# Nanobody substitutions against a DUF1876 domain protein, one variant at a time

The target is a DUF1876 domain-containing protein from Streptomyces.

Target sequence: MEAKQWTVQIYLTEDGDETHARAVLSTRDTSTLTGRGTARRNPVDRPVPEIGDELAAGRALEDLAVRLHDVATDDIIQLAGPART

Starting nanobody (VHH), numbered sequentially along the chain shown: QVQLQESGGGLVQPGGSLRLSCAASGLTVSSTSNSWYRQAPGKERELVATTRLLGGRTQYADSVKGRFTISRDNAKNTVSLQMNSLKPEDTAVYYCNLRDYTSSGRQDYWGQGTQVTVSS

A model of the two together, with the target as the first chain:
């Protein structure tokens, strides 16, 4: 159970009507991978607090998952490598 | 602006050693996959060594396993390739590659290359 531990931290910032999220995956050796997401607040939508946070964070996590798959795909391709004999 | 500066190449006798270094600026080596490639005259560029971004494992081409060691120094923001027991077939231009994973997909950054010549 203690072979590996990864953490994901989500950072949210607001810039006007936009919420920006960064989902930062970190390993014990300080390697990082970041997914990003944005949500734009429509003035009509303002009565429901923190939906922009939820949307941006969700999109950041989705983007991080895609980045993870890209990394895994590259790792698989590199195992195939150039033929040796 | 991203810049990769390779150093450490040169002429060495068979059985000798060299250490290649790749200093990065504008890009963090701990947030990229780090690789060394090489290209000999008349051959295609081939992967020599890589440090996976996540999981901490290194991979090597079969032809260099046990002789080459890739390493990373996060404080200096450098990637190195220690090359021991060099053979004439290791003669090539060696390239540092850092691959960044962004929302636009994969972005590769390459150094200009450093020549390694192993003369028998």
């Amino acid at each position: 159970m203690e072979a590996k531990q990864w953490t994901v931290q989500i950072y949210l910032t607001e810039d006007g009507d936009e919420t920006h999220a960064r989902a930062v995956l970190s390993t014990r050796d300080t390697s990082t991978l970041t997914g990003r997401g944005t949500a734009r607040r429509n003035p009509v939508d303002r009565p429901v607090p923190e939906i922009g946070d939820e949307l941006a964070a969700g999109r950041a996590l989705e983007d991080l998952a895609v980045r993870l798959h890209d990394v895994a795909t590259d790792d698989i391709i590199q195992l195939a490598g150039p033929a040796r004999t | 602006q991203v810049q990769l500066q390779e150093s450490g190449g040169g002429l060495v006798q068979p059985g000798g050693s060299l250490r290649l270094s790749c200093a990065a600026s504008g890009l963090t080596v701990s947030s990229t996959s780090n690789s060394w490639y090489r290209q000999a005259p008349g051959k295609e560029r081939e992967l020599v060594a890589t440090t996976r971004l996540l999981g901490g494992r290194t991979q090597y081409a079969d032809s260099v396993k046990g002789r080459f060691t890739i390493s990373r120094d996060n404080a200096k923001n450098t990637v190195s390739l220690q090359m021991n027991s060099l053979k004439p077939e290791d003669t090539a231009v060696y390239y540092c590659n850092l691959r960044d994973y962004t929302s636009s997909g994969r972005q590769d950054y390459w150094g200009q290359g450093t020549q390694v010549t192993v003369s028998s």

Every structure and every binding outcome below was computed from modeled complexes of the nanobody and its target; nothing here was measured.

## CDR3 beside R67, D70 and D74

The first variant carried a single CDR3 substitution, G105S. We'd expect its binding to be on par with the baseline's, which at this point was the starting nanobody. The binder's G105 only brushed the target's R67, and S105 made no steady contact at all. Nearby, the backbone hydrogen bond to the target's R67 passed from the binder's T102 to its neighbor S103. One small residue replaced another at the margin of the interface, which probably explains why so little changed. The baseline stayed as it was.

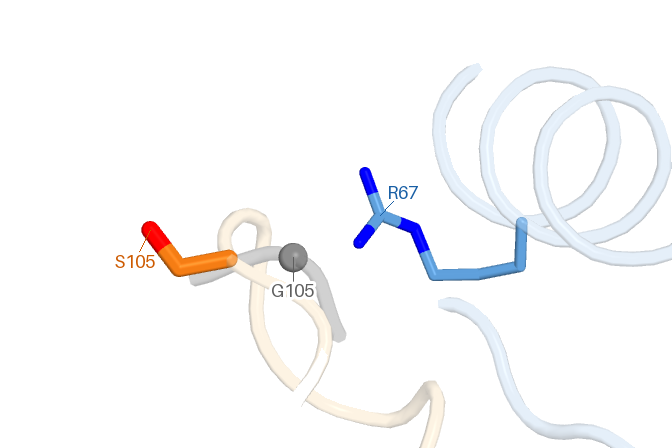
Close-up of G105S, with the old side chain in gray, the new one in orange and the target's R67 in blue. Only one of the repeated predictions is pictured each time, with dashes for its possible hydrogen bonds; the description keeps to bonds found in a majority of the models.

The next variant combined T50I in CDR2 with Y101R and R106G in CDR3. Grafting all three onto the baseline was predicted to loosen its grip on the target severely. In the baseline, the binder's R106 formed salt bridges with the target's D70 and D74, and Y101 packed against L33, D70, V71 and D74 while hydrogen-bonding to D74. T50 merely grazed Q78. The model could not place the new side chains reliably, so their contacts are unknown. Losing R106's positive charge opposite two acids is a plausible contributor, but the three substitutions can't be separated. None was kept.

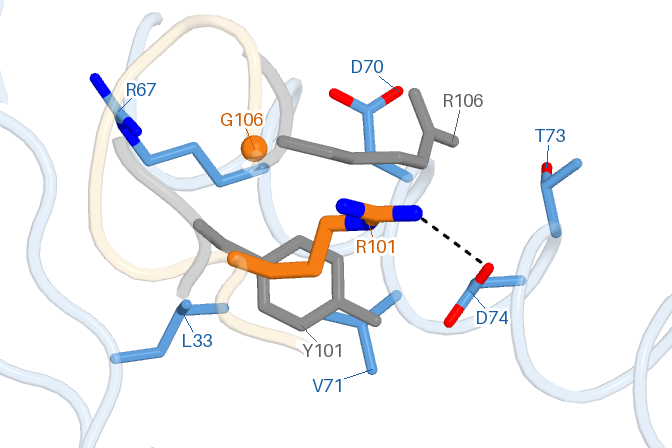
Close-up of Y101R and R106G, with the target's L33, R67, D70, V71, T73 and D74.

## The CDR2 leucines beside W6, L33 and V71

Then came L54D and Q59Y in CDR2, together with R106Q in CDR3. Summary for the trio: a large predicted setback. The binder's L54 had packed against the target's W6, L25 and T27, Q59 had packed against L79, and R106 had held D70 and D74. Again there was no trustworthy placement for the replacements. Two of the changes look costly on chemical grounds, since L54D put a charge where a greasy side chain had sat and R106Q gave up a positive charge facing acids. How much each contributed is unresolved, and the baseline was unchanged.

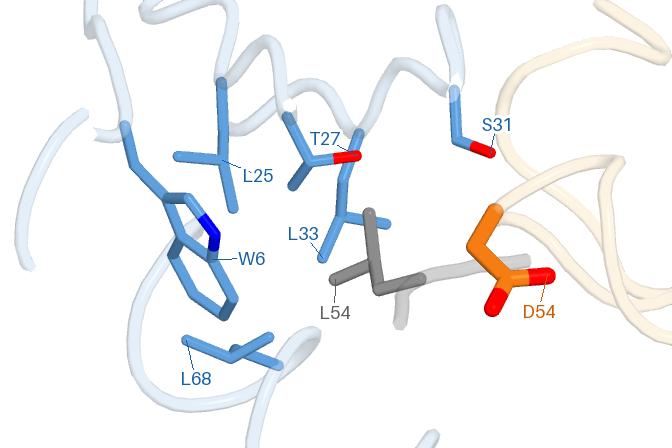
Close-up of L54D, with the target's W6, L25, T27, S31, L33 and L68.

L53V was tried alone. If tested, it should come out behind the baseline, by a clear but not drastic margin. The binder's L53 had packed on the target's L33 and V71, and its backbone had hydrogen-bonded to the target's S31. V53 kept the backbone bond and the V71 contact but lost L33, while the neighboring L54 picked up a contact with S31. Valine is shorter than leucine, so it probably covered less of the nonpolar surface. L53 stayed.

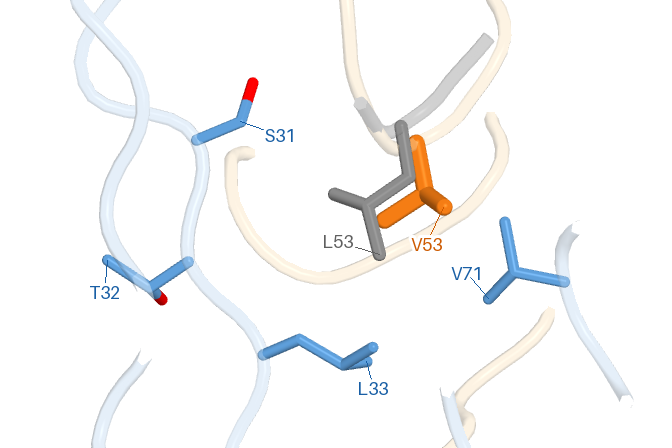
Close-up of L53V, with the target's S31, T32, L33 and V71.

Another triple variant paired L54V and Q59K in CDR2 with R99N in CDR3. With these, the binder was predicted to grip the target about the same. V54 still packed on the target's W6, but met L68 and V71 instead of L25 and T27. K59 kept the contact with L79. N99 came only marginally near D74, where R99 had formed a salt bridge, and R106 lost its contacts with D70. In return, the binder's Y37 hydrogen-bonded to Q78, R52 packed on Q78, and L53 packed on S31. These gains may have offset the losses, though the contacts don't settle it. The baseline carried on without the three.

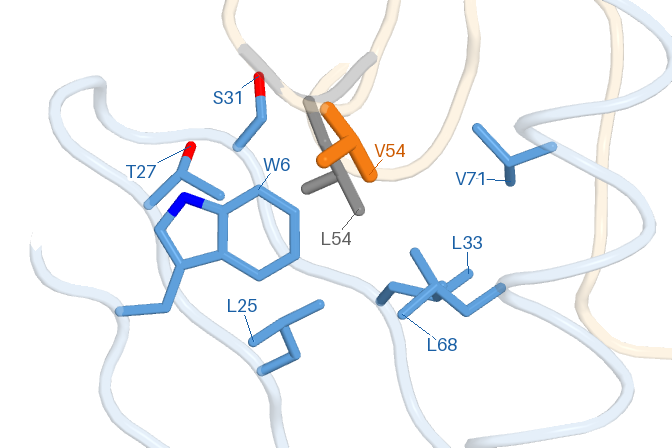
Close-up of L54V, with the target's W6, L25, T27, S31, L33, L68 and V71.

The two adjacent leucines were next changed together, as L53A and L54F. Predicted affinity after this pair stood far below that of the baseline. L53 had covered the target's L33 and V71, and L54 had covered W6, L25 and T27; where A53 and F54 would sit could not be modeled with confidence. Alanine is much smaller than leucine and phenylalanine is bulkier, so the pair may have fitted the nonpolar patch badly, but the blame can't be divided between them. Both leucines were retained.

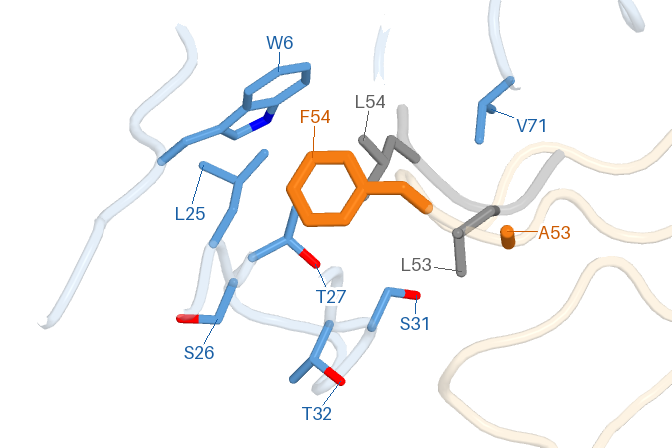
Close-up of L53A and L54F, with the target's W6, L25, S26, T27, S31, T32 and V71.

## CDR1 at T32, and the D63/R67 side of CDR3

The following variant held S31P in CDR1, R52G in CDR2 and Q107L in CDR3. We'd expect its binding to be much weaker than the baseline's. The binder's S31 had hydrogen-bonded to the target's T32, R52 had packed on D75, and Q107 had made no steady contact. The new arrangement was not modeled reliably. Proline restricts the backbone, which could matter because the adjacent S30 pairs with T32 through its own backbone. That remains a guess with three changes made at once, and the baseline did not move.

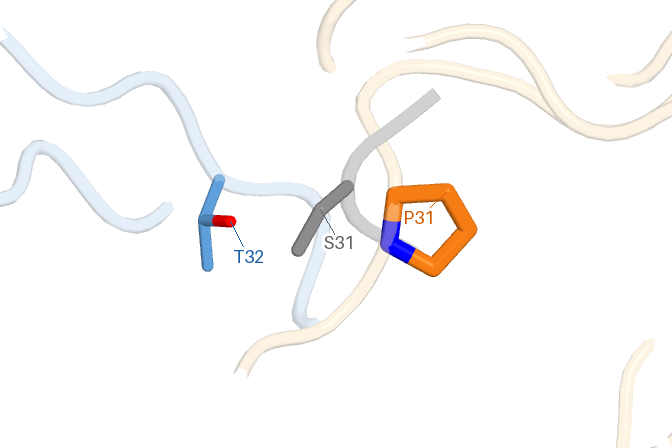
Close-up of S31P, with the target's T32.

S103N, in CDR3, was a lone substitution. Grafting it onto the baseline was predicted to leave the grip on the target unchanged. S103 had lain at the fringe of the interface, lightly touching the target's D63 and R67, and N103 did the same. Swapping one uncharged polar side chain for another there probably had little to act on. S103 was kept.

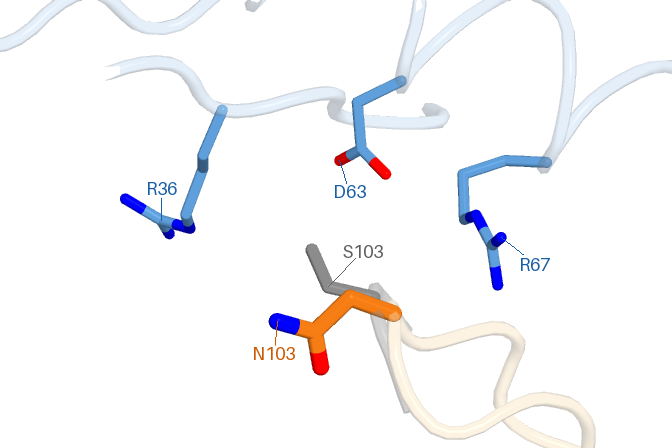
Close-up of S103N, with the target's R36, D63 and R67.

## CDR2 at K4, and CDR3 at D74

Two CDR2 substitutions came next, G55Q and R57Y. Summary for the pair: a predicted improvement, so both became part of the baseline. G55 had only skimmed the target's T27, whereas Q55 hydrogen-bonded to K4. R57 had placed its positive charge close to the positively charged K4, and Y57 removed that clash, although it made no steady contact of its own. Both effects plausibly helped, but the variant doesn't show which mattered more.

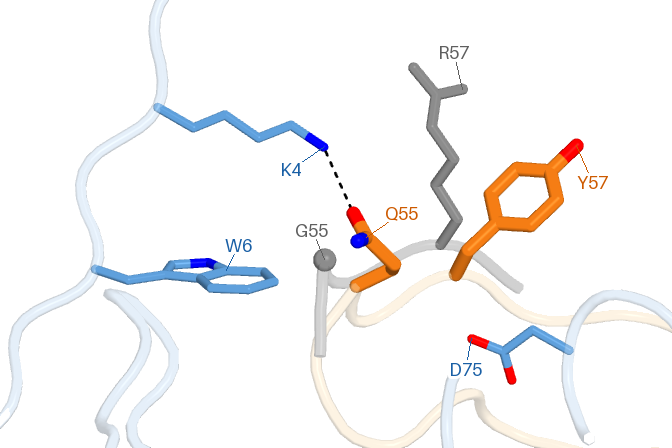
Close-up of G55Q and R57Y, with the target's K4, W6 and D75.

On this new baseline, R99Y and Y101E were introduced in CDR3. If tested, the double variant should come out far behind the baseline. R99 had formed a salt bridge with the target's D74, while Y101 had packed on L33, D70, V71 and D74 and hydrogen-bonded to D74. The replacements had no dependable modeled position. E101 would bring a negative charge toward D70 and D74, a likely source of repulsion, though the loss of R99 came with it. Neither change was carried forward.

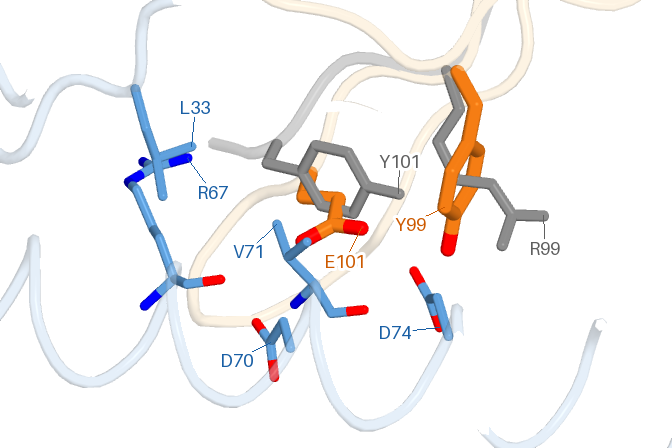
Close-up of R99Y and Y101E, with the target's L33, R67, D70, V71 and D74.

S31P and R52G then returned as a pair, this time without Q107L. With them, the binder was predicted to grip the target far worse. As before, the starting contacts were S31's hydrogen bond to the target's T32 and R52's packing on D75, and the new contacts could not be modeled with confidence. The result shows that Q107L isn't needed for a large loss. Proline's restricted backbone is again a possible reason, but this pair alone can't separate it from R52G. The baseline was left alone.

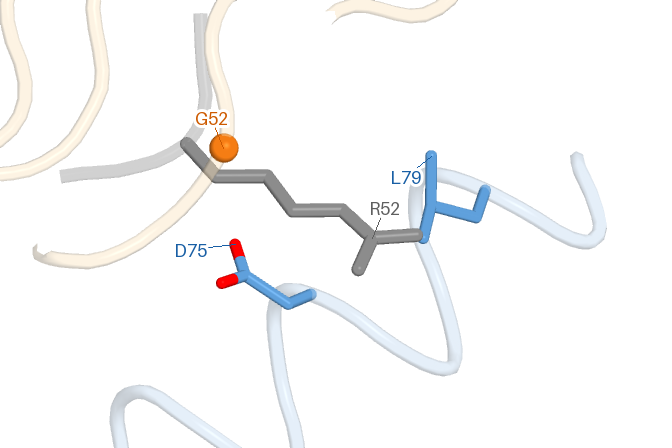
Close-up of R52G, with the target's D75 and L79.

T102S was a single conservative change in CDR3. Its predicted affinity stood level with that of the baseline. T102 had given a backbone hydrogen bond to the target's R67, and S102 had no steady contact. Meanwhile, the binder's R52 gained packing on Q78 and Q59 gained packing on L79. The side chain itself had not been making the lost bond, and the new contacts may have compensated. T102 remained.

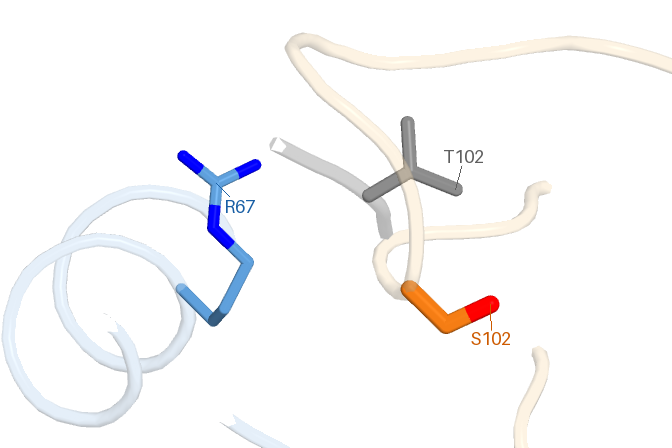
Close-up of T102S, with the target's R67.

## L53 beside S31, L33 and V71

L53Y was tested in the model by itself. We'd expect binding to be much weaker than the baseline's. Y53 actually gained contacts of its own, hydrogen-bonding to the backbone of the target's T32 and packing on L33 and V71. However, the backbone bond from L53 to the target's S31 disappeared, as did the binder S31's bond to T32, T50's packing on Q78 and L54's packing on L25. L54 gained a backbone bond to T27. Tyrosine's extra bulk probably disturbed the neighbors more than its own contacts repaid. L53 was kept.

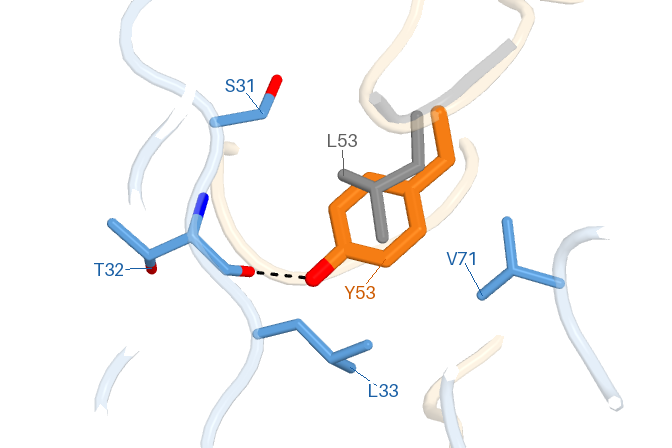
Close-up of L53Y, with the target's S31, T32, L33 and V71.

L53D was next combined with T102I and G105L in CDR3. Grafting the three onto the baseline was predicted to loosen its grip drastically. L53 and T102 had supplied backbone hydrogen bonds to the target's S31 and R67, and G105 had lightly touched R67 and D70. No reliable placement emerged for the new residues. A charged aspartate beside the nonpolar L33 and V71 is a reasonable suspect, but the two bulkier CDR3 residues could also have contributed. All three were dropped.

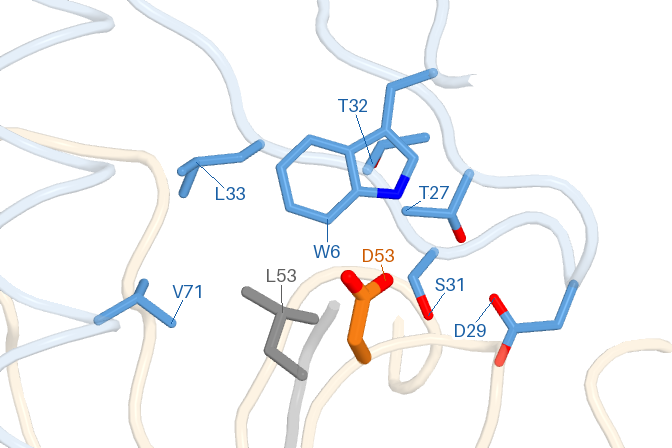
Close-up of L53D, laid onto the earlier design's pose, with the target's W6, T27, D29, S31, T32, L33 and V71.

Another pairing joined L53F to G105Y. Summary: a plain predicted setback. F53 packed on the target's S31 and V71, but the backbone bond to S31 was gone. Y105 found no steady contact, T50 lost its packing on Q78, and the backbone bond to R67 moved from T102 to S103. Phenylalanine is nonpolar like leucine but larger, so size may be the problem, with G105Y's share unknown. The baseline stood.

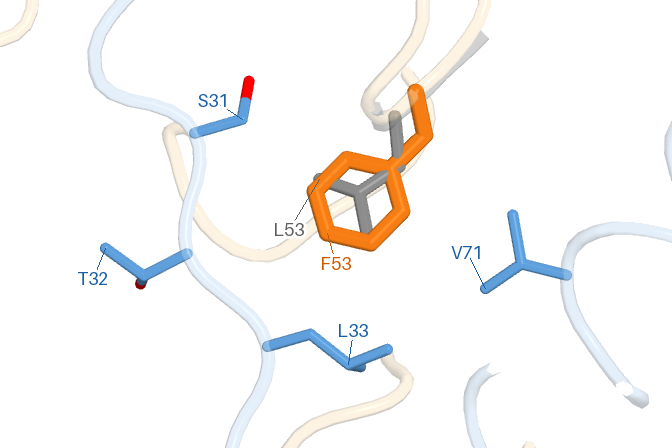
Close-up of L53F, with the target's S31, T32, L33 and V71.

## CDR1 and CDR2 along D75 and Q78

This variant combined T28D and S31A in CDR1 with R52G in CDR2. If tested, it should come out ahead of the baseline, and all three substitutions were carried forward. D28 touched nothing steadily, as T28 had not. A31 only brushed the target's T32, losing the serine's hydrogen bond, and G52 only grazed D75. The gain appeared at Y57, which now hydrogen-bonded to D75 and packed on D75 and Q78. Replacing R52 with a tiny glycine may have made room for it. Since R52G was part of this gain, proline becomes the likelier culprit in the earlier S31P pair.

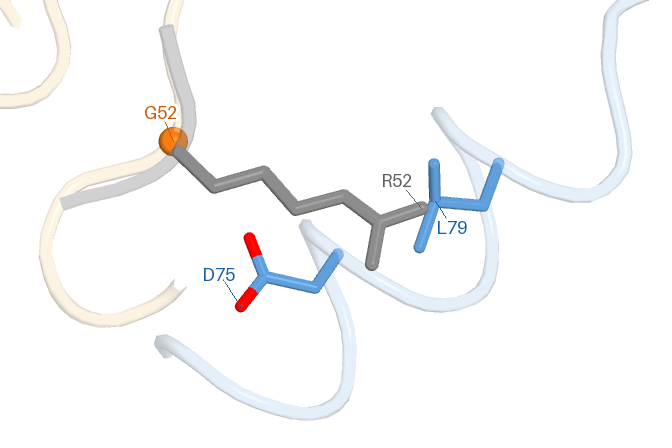
Close-up of R52G, with the target's D75 and L79.

L54W and Q59Y followed in CDR2. With them, the binder was predicted to grip the target far worse. W54 touched more of the target than L54 had, reaching W6, L25, S26, T27, S31, T32 and L33. Y59 packed on Q78, G81 and P82 but lost Q59's hydrogen bond to Q78. Elsewhere, Q55 lost its bond to K4, and Y57 lost its bond to D75 and its packing on Q78. The added bulk probably came at the expense of these neighbors, though the two changes can't be told apart. Neither was adopted.

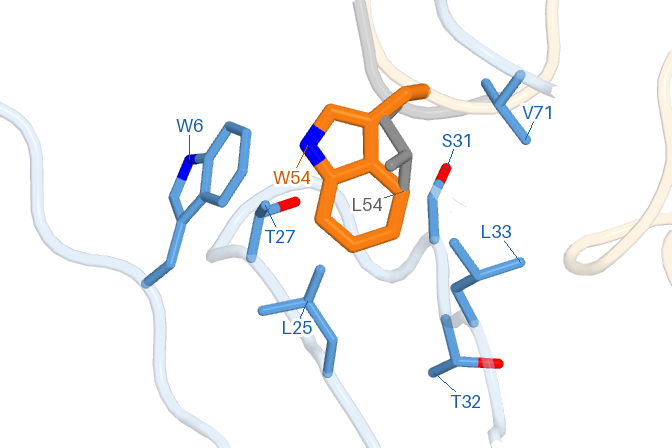
Close-up of L54W, with the target's W6, L25, T27, S31, T32, L33 and V71.

S33R was a single substitution in CDR1. Its predicted affinity stood above that of the baseline, and it was carried forward. S33 had made no steady contact, while R33 packed on the target's D74 and formed a salt bridge with D75. A positive charge beside two acids is the natural explanation, and no other edit competes for the credit.

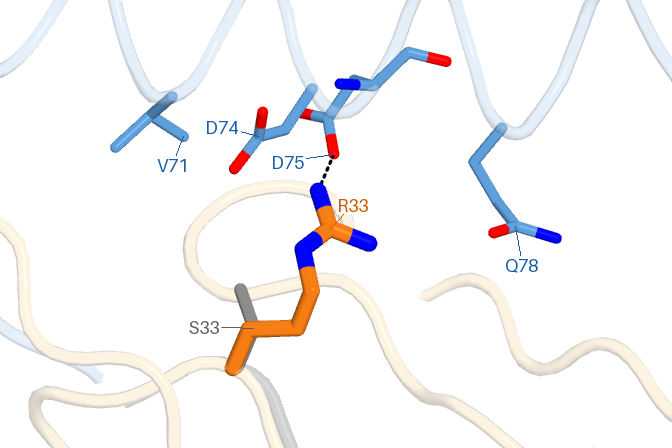
Close-up of S33R, with the target's V71, D74, D75 and Q78.

## The accumulated design

The best design overall was this S33R variant, which also carried T28D, S31A, R52G, G55Q and R57Y. It was predicted to bind far better than the starting nanobody.

Final nanobody sequence: QVQLQESGGGLVQPGGSLRLSCAASGLDVSATRNSWYRQAPGKERELVATTGLLQGYTQYADSVKGRFTISRDNAKNTVSLQMNSLKPEDTAVYYCNLRDYTSSGRQDYWGQGTQVTVSS

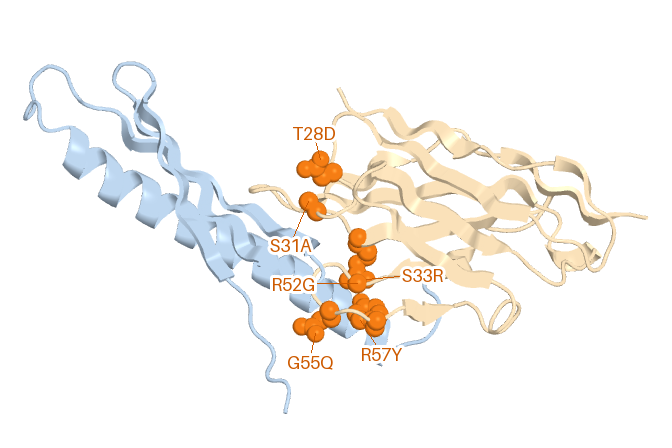
The whole final complex, with the target in pale blue, the binder in pale orange and the side chains that differ from the start as orange spheres.

## What this target wants from a binder

The predictions favor positive charge opposite the target's acidic D70, D74 and D75. The binder's R33 is the clearest case, because it was added alone. R106 faces D70 and D74, and both variants that removed it fell sharply, though always alongside other changes. R99 also pairs with D74, but asparagine was tolerated there in a combination, so it looks less strict. Y101 is best left as an aromatic that can also hydrogen-bond; its replacements failed only in company.

Against the target's W6, L25, L33 and V71, the predictions favor mid-sized nonpolar side chains. Leucine is the safest choice at position 53: valine and tyrosine each lost ground alone, and alanine, aspartate and phenylalanine did so in combinations. At position 54, valine held level in a combination, while aspartate, phenylalanine and tryptophan appeared only in variants that fell badly.

Near the target's K4, an uncharged polar residue such as Q55 looks preferable to another positive charge. Y57 works well toward D75 and Q78, seemingly helped by a small residue at position 52. Proline at position 31 is best avoided, while alanine was acceptable there in a combination. Positions 102, 103 and 105 tolerated small polar swaps and offer little obvious leverage. The broader lesson is that a larger side chain can gain contacts of its own and still be predicted to weaken binding if its neighbors lose theirs.